Interviewer: How does a nanobody cover exposed, greasy side chains on helices while accommodating the acidic and amide groups around them? That is the problem at this site on Corallincola ubiquinone biosynthesis accessory factor UbiT.

The target sequence is: MLPLKLRDWIVSHGPGLVRRPLSVTPFAVYRPLLAKVLDQLLAEPLAEGELDFLEGRWLKIDISDLGMEFCLSVSNEQLKLSSNIPDSDVIFSAQLNDLVLISARREDPDTLFFQRKLKIEGDTELGLEVKNLLAQLDMELLPGWLQKSSETAADWVESANRRQLIESDPA

The starting nanobody, numbered sequentially along its chain, is: EVQLVESGGGQVETGGSLRLSCQASGSISSILMMAWFRQRPGKEREFVATISSKKDPTTYGSSVKGRFTISRDNAKSTVYLQMNSLKPEDTAVYYCYAFTKKGESWGQGTQVTVSS

The predicted pose of the binder on its target:
Amino acid sequence: MLPLKLRDWIVSHGPGLVRRPLSVTPFAVYRPLLAKVLDQLLAEPLAEGELDFLEGRWLKIDISDLGMEFCLSVSNEQLKLSSNIPDSDVIFSAQLNDLVLISARREDPDTLFFQRKLKIEGDTELGLEVKNLLAQLDMELLPGWLQKSSETAADWVESANRRQLIESDPA
Amino acid sequence: EVQLVESGGGQVETGGSLRLSCQASGSISSILMMAWFRQRPGKEREFVATISSKKDPTTYGSSVKGRFTISRDNAKSTVYLQMNSLKPEDTAVYYCYAFTKKGESWGQGTQVTVSS
């Protein structure tokens, strides 16, 4: 069992620690896992036409504290995944811990958007379609190990946030 | 450019209700989302509620969920905030907000005071 101060330190500094080894890892190495997760998560919305707004358009996902970027599109009812689309139509930016809270249904994308923790740049109408899709995704479609990991991580993030809030707003 | 005008603020007793209105004018076709924020005394501005044109169009801040209801009248370009079961901690300046194609627009705010 990890001490609470260590958990809080991991929540606040863990993304920075992961950033360093990730920066030297080629996209091709983590692409198969990323593609598998996205296929599982997005297969049903794709089949139902919920991703048609991405047809012929490129969405860049920027996990800013990890320094991780990838690009997503739809063509002929298939997901397209790339690391290098220079003129993406929209950039959707977030930090890892906020994405963890969304994946565990602990926070709503609208709340994070208005808190400026989710950022949309470029085609803002397209970006709002992405945000709405994110709010409707069925996170039970994630691989079981990832669901369990995100629930644990979300517990740690919420606990750390709660302790910080108590210290800054004792009333 | 989008202009937002709030109305309906005032003083009310604990447990009472108020309905705020926000009317948008100007380049209203550029509006992508509308929302309500509030700034309580000594606190930073915080998110209260938002409404969009998609299915399941409303989201609420945790402190107001179940008590406040956001709605809109597209014909009048007006968004409403129905505030029920008001508490003294709801005392704040309430701001209307629009996220537009060209940026953000804010109203000047309306004071809501909840007395004990």
């Amino acid at each position: 069992m990890l001490p609470l101060k260590l958990r809080d330190w991991i929540v606040s500094h863990g993304p920075g620690l992961v950033r360093r080894p990730l920066s030297v890892t080629p996209f091709a190495v983590y692409r198969p896992l990323l593609a598998k997760v996205l296929d599982q998560l997005l297969a049903e919305p794709l089949a139902e036409g919920e991703l048609d707004f991405l047809e012929g358009r490129w969405l860049k996902i920027d996990i800013s504290d990890l320094g991780m970027e990838f690009c997503l599109s739809v063509s002929n009812e298939q997901l397209k995944l790339s690391s290098n689309i220079p003129d993406s139509d929209v950039i959707f930016s977030a930090q890892l811990n906020d994405l963890v809270l969304i994946s565990a249904r602990r926070e709503d994308p609208d709340t994070l958007f208005f808190q400026r923790k989710l950022k949309i740049e470029g085609d803002t109408e397209l970006g709002l379609e992405v945000k709405n899709l994110l709010a409707q995704l069925d996170m039970e479609l994630l691989p079981g190990w990832l669901q369990k990991s995100s629930e644990t991580a979300a517990d740690w993030v919420e606990s750390a946030n709660r302790r910080q809030l108590i210290e800054s707003d004792p009333a | 450019e989008v202009q937002l005008v709030e109305s309906g603020g005032g003083q009310v007793e604990t447990g009472g209700s108020l309905r705020l209105s926000c009317q948008a004018s100007g380049s209203i076709s550029s509006i992508l989302m509308m929302a309500w924020f509030r700034q309580r005394p000594g606190k930073e501005r915080e998110f209260v509620a938002t409404i969009s044109s998609k299915k399941d169009p409303t989201t609420y801040g945790s402190s107001v969920k179940g008590r406040f209801t956001i709605s809109r009248d597209n014909a009048k370009s007006t968004v409403y905030l129905q505030m029920n079961s008001l508490k003294p901690e709801d005392t704040a300046v309430y701001y209307c907000y629009a996220f537009t194609k060209k940026g953000e627009s804010w109203g000047q705010g309306t004071q809501v005071t909840v007395s004990s």

Designer: The structures and binding effects discussed here are all computed, not measured. At the start, the binder's CDR loops and framework surround the target's Phe114, while CDR1 and CDR3 also cover its Leu128.

Interviewer: If the P57S+Y97M+F99Y variant were made, would it lose grip on the target?

Designer: No, its predicted grip tightens, and it becomes the parent for further swaps. In CDR3, Met97 lies against target Phe114 as tyrosine does, and Tyr99 keeps phenylalanine's contacts with target Phe113, Thr124 and Leu128. Neither proline nor serine at CDR2 position 57 makes a lasting contact. The unchanged partners leave the gain unexplained.

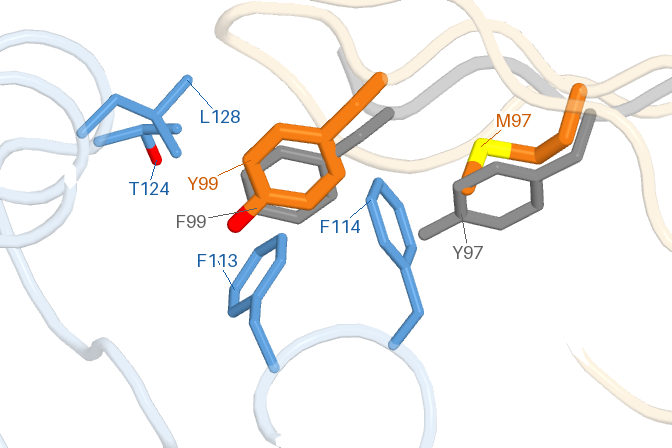
F99Y+Y97M by target Phe113, Phe114, Thr124 and Leu128, with old side chains gray, new ones orange and target residues blue. In every panel, a dashed line is a polar contact in that particular model; the text counts only contacts that most of the models share.

Interviewer: Is T50H+T59N positive, negative or null for affinity?

Designer: Strongly negative, by prediction. In the parent's CDR2, Thr50 rests against target Asp110 and Phe114, while Thr59 touches target Asp108 and hydrogen-bonds to Asp110. The variant has no reliable placement, so crowding or a lost hydrogen bond is only a guess.

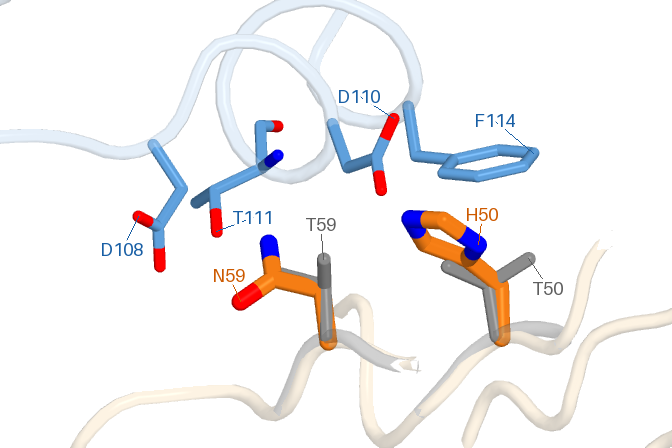
T59N+T50H laid onto the parent's pose, near target Asp108, Asp110, Thr111 and Phe114.

Interviewer: Does A35Y+T50M bind less well than the parent?

Designer: Yes, it is expected to bind far less well. Ala35 in CDR1 and Thr50 in CDR2 both border target Phe114. Larger side chains may leave that ring too little room, though the variant's position is too uncertain to tell.

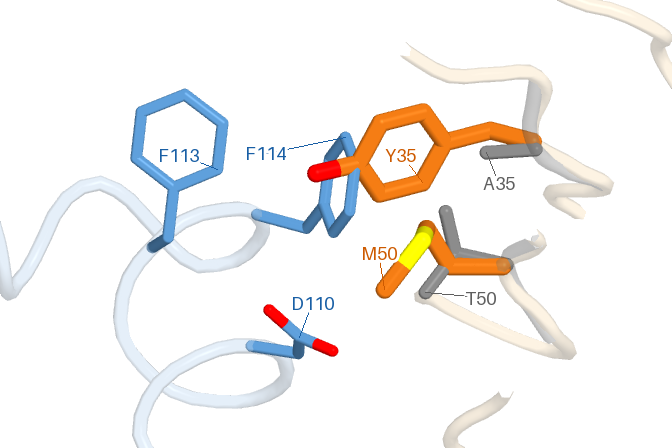
A35Y+T50M laid onto the parent's pose, near target Asp110, Phe113 and Phe114.

Interviewer: Would Y99L loosen the grip?

Designer: No, the modelled grip tightens, making this the new parent. Leu99 in CDR3 meets target Phe113, Thr124 and Leu128, just as tyrosine does. I infer that this largely nonpolar patch needs no aromatic partner and suits a compact hydrocarbon.

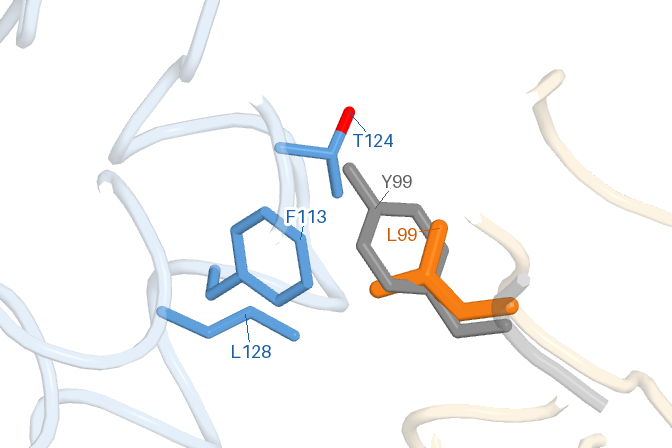
Y99L beside target Phe113, Thr124 and Leu128.

Interviewer: How would you rate K55R for affinity?

Designer: Null, most likely, in the prediction, so the parent stays. Lys55 in CDR2 has no consistent partner, and arginine only grazes target Asn132 and Gln136, apparently too lightly to matter.

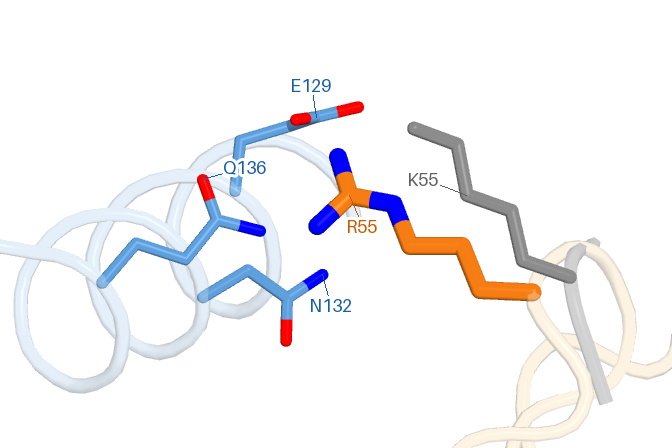
K55R with target Glu129, Asn132 and Gln136.

Interviewer: Is L32S+T59S a weaker binder than the parent?

Designer: Yes, far weaker, as computed. The parent's Leu32, in CDR1, covers target Thr124, Glu125 and Leu128, and its Thr59 bonds to target Asp110. No dependable arrangement emerges for the variant. Both serines remove nonpolar surface, so either could be responsible.

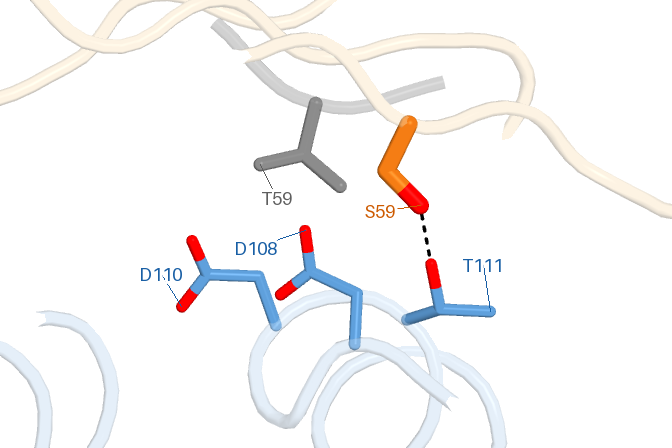
T59S beside target Asp108, Asp110 and Thr111.

Interviewer: Would M33A+K54R+K101N lose grip?

Designer: Yes, the predicted grip loosens greatly. Met33 in CDR1 spans target Phe114 and Leu128, whereas alanine just brushes Phe114. In CDR3, Lys101's salt bridge to target Glu125 gives way to asparagine's faint contact with it and Thr124. Binder Arg54 preserves the bridge to target Glu129, and binder Thr59 picks up target Thr111. The losses at 33 and 101 are plausible causes, but neither is isolated.

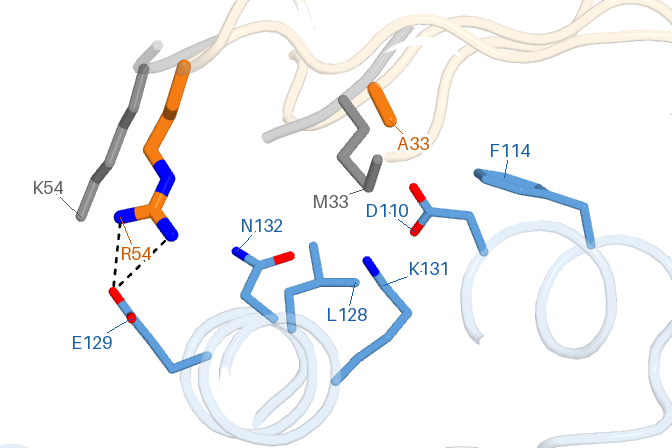
M33A+K54R with target residues including Phe114, Leu128 and Glu129.

Interviewer: Positive, negative or null for K54R+L99P?

Designer: Very negative for expected affinity. The parent's Lys54 pairs with target Glu129, and its Leu99 covers the patch around target Phe113. The variant cannot be placed with confidence. Arginine keeps the charge, so I suspect proline distorts the CDR3 backbone, though the swaps come together.

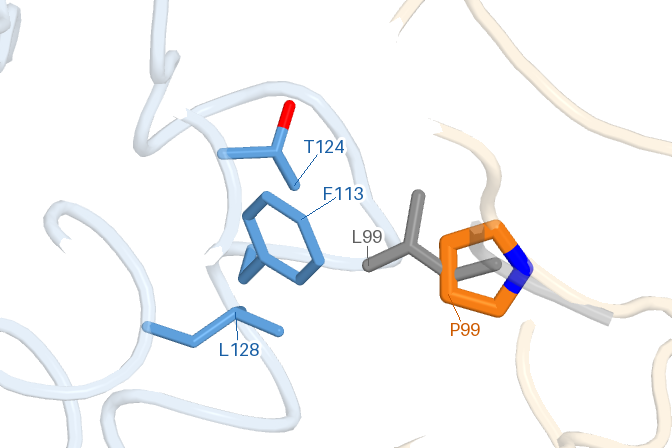
L99P laid onto the parent's pose, near target Phe113, Thr124 and Leu128.

Interviewer: Does T59H+K101R bind less well than the parent?

Designer: Yes, much less well in the model. It alters binder Thr59, bonded to target Asp110, and binder Lys101, paired with target Glu125. Histidine may be too bulky, but with no trustworthy pose, neither swap can be singled out.

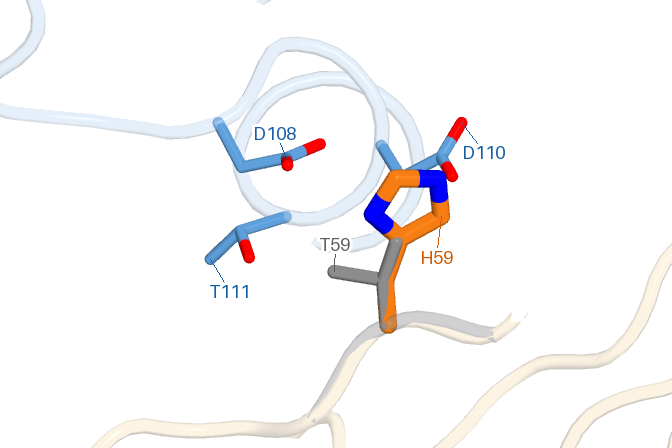
T59H laid onto the parent's pose, near target Asp108, Asp110 and Thr111.

Interviewer: Would S52L+K55R lose its hold?

Designer: No, the predicted hold is far tighter, and it becomes the parent. Neither old CDR2 residue steadily engages the target. Now Leu52 nestles against target Leu128, Glu129 and Asn132, and Arg55 forms a salt bridge with that glutamate. Since K55R alone changes little, leucine seems decisive, perhaps partly by positioning the arginine.

The binder also shifts. Its Ser57 gains hydrogen bonds to target Asn132, and its Phe47 trades target Thr111 for Asp110. Its Leu32 leaves target Leu128, and its Ala35 leaves target Phe114.

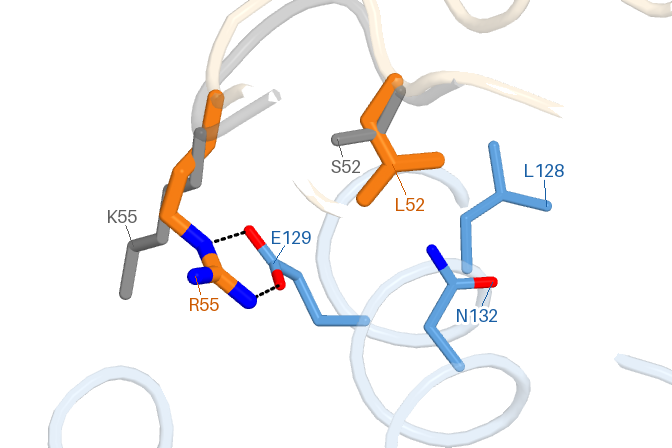
S52L+K55R by target Leu128, Glu129 and Asn132, with the old binder laid onto the new pose.

Interviewer: How does S57D rate for affinity?

Designer: Sharply negative, as computed. Binder Asp57 keeps serine's backbone hydrogen bond to target Asn132 and bonds to target Gln136, but loses the side-chain bond to Asn132. It also brings negative charge close to target Glu129, and that repulsion probably contributes.

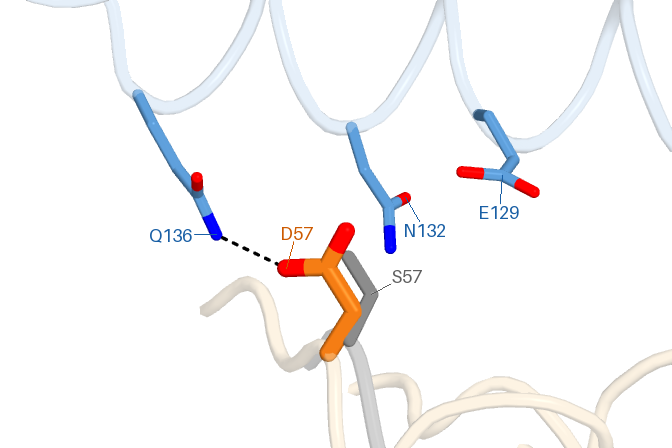
S57D beside target Glu129, Asn132 and Gln136.

Interviewer: Does L52I+T58K bind less well than the parent?

Designer: Yes, predicted binding weakens. Binder Ile52 keeps leucine's partners, and CDR2 position 58 keeps its backbone hydrogen bond to target Gln136. The contacts don't explain the drop; altered branching or added charge might.

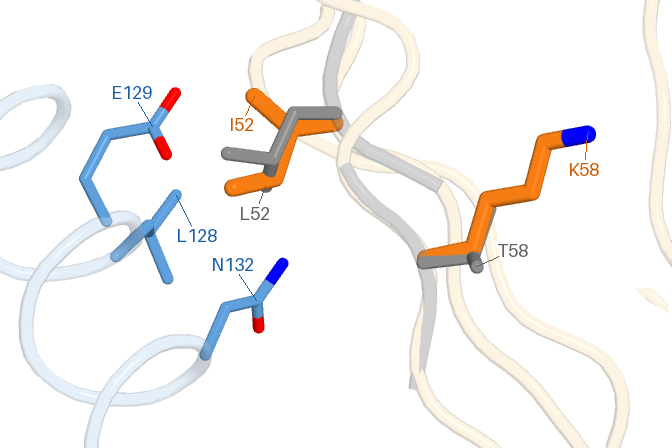
L52I+T58K with target Leu128, Glu129 and Asn132.

Interviewer: Would T59K lose grip?

Designer: Yes, the modelled grip loosens severely. The parent's Thr59 now sits among target Asp110, Asn132 and Ala135, hydrogen-bonding to the aspartate. Lysine yields no convincing pose despite its complementary charge, suggesting that size and bonding geometry matter more here.

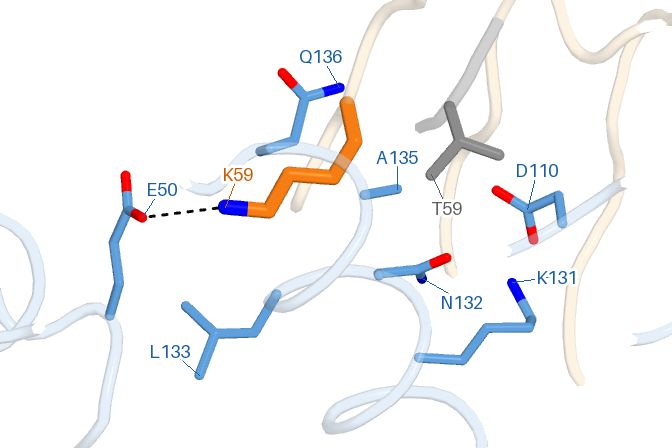
T59K among target residues including Asp110, Lys131, Asn132 and Ala135.

Interviewer: Is M33P+T50R positive, negative or null?

Designer: Heavily negative for predicted affinity. Binder Met33 and Thr50 both flank target Phe114, with methionine also reaching target Leu128. Proline could disturb CDR1 and arginine could crowd the ring, but the variant's contacts remain unresolved.

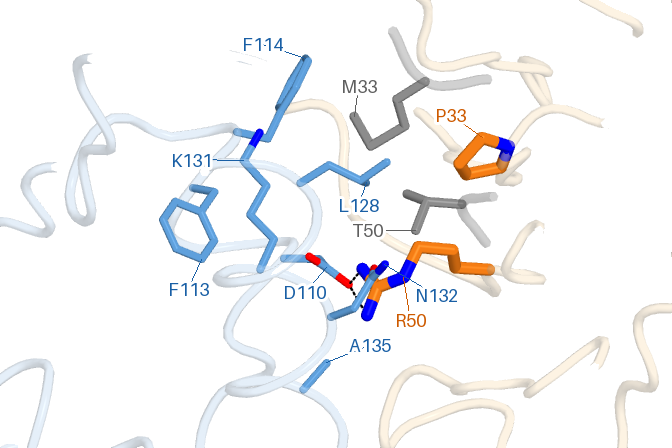
T50R+M33P with target residues including Asp110, Phe114 and Leu128.

Interviewer: Does S57T bind less well than the parent?

Designer: Yes, it is expected to bind less well. Binder Thr57 still touches target Asn132 but lacks serine's hydrogen bonds to it, while binder Arg55 settles against target Glu129. Threonine retains a hydroxyl, so its extra methyl may spoil the alignment.

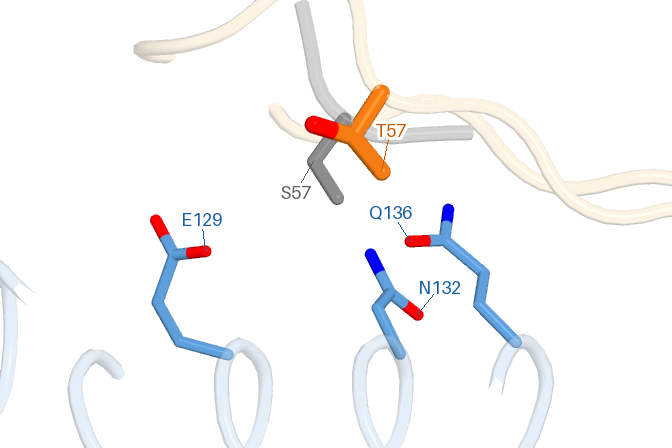
S57T beside target Glu129, Asn132 and Gln136.

Interviewer: Which design comes out best?

Designer: The one carrying S52L+K55R+P57S+Y97M+F99L, predicted to bind far better than the start, with a confidently modelled interface.

Its sequence is: EVQLVESGGGQVETGGSLRLSCQASGSISSILMMAWFRQRPGKEREFVATILSKRDSTTYGSSVKGRFTISRDNAKSTVYLQMNSLKPEDTAVYYCMALTKKGESWGQGTQVTVSS

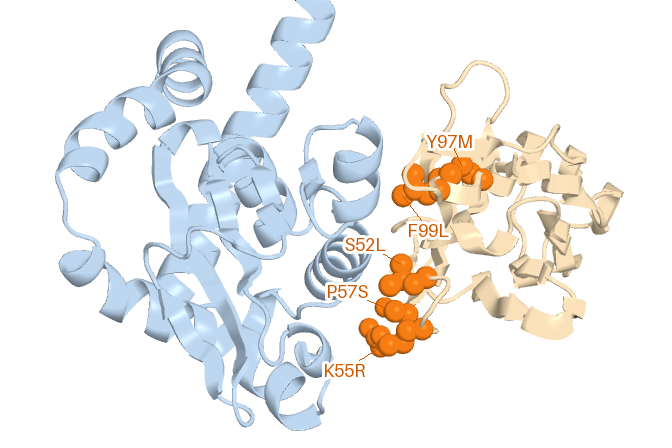
The final complex, with the target pale blue, the binder pale orange and side chains that differ from the start as orange spheres.

Interviewer: What does this target want from a binder?

Designer: The predictions favor a mostly nonpolar core. Binder Met33, Phe37, Phe47, Thr50 and Met97 surround target Phe114, binder Leu52 and Leu99 cover target Leu128, and binder Leu32 lies over target Thr124 and Glu125.

At the polar rim, they favor small hydroxyl side chains: binder Ser57 for target Asn132, and binder Thr59 for target Asp110. Opposite charges complete the modelled fit, with binder Arg55 reaching target Glu129 when Leu52 is present, and binder Glu104 pairing with target Arg116.

In the binder, they disfavor aspartate or threonine at 57 and lysine at 59. Less certainly, because those swaps come in combinations, they argue against enlarging 35 or 50, shrinking 32 or 33, removing the charge at 101, and putting proline at 33 or 99.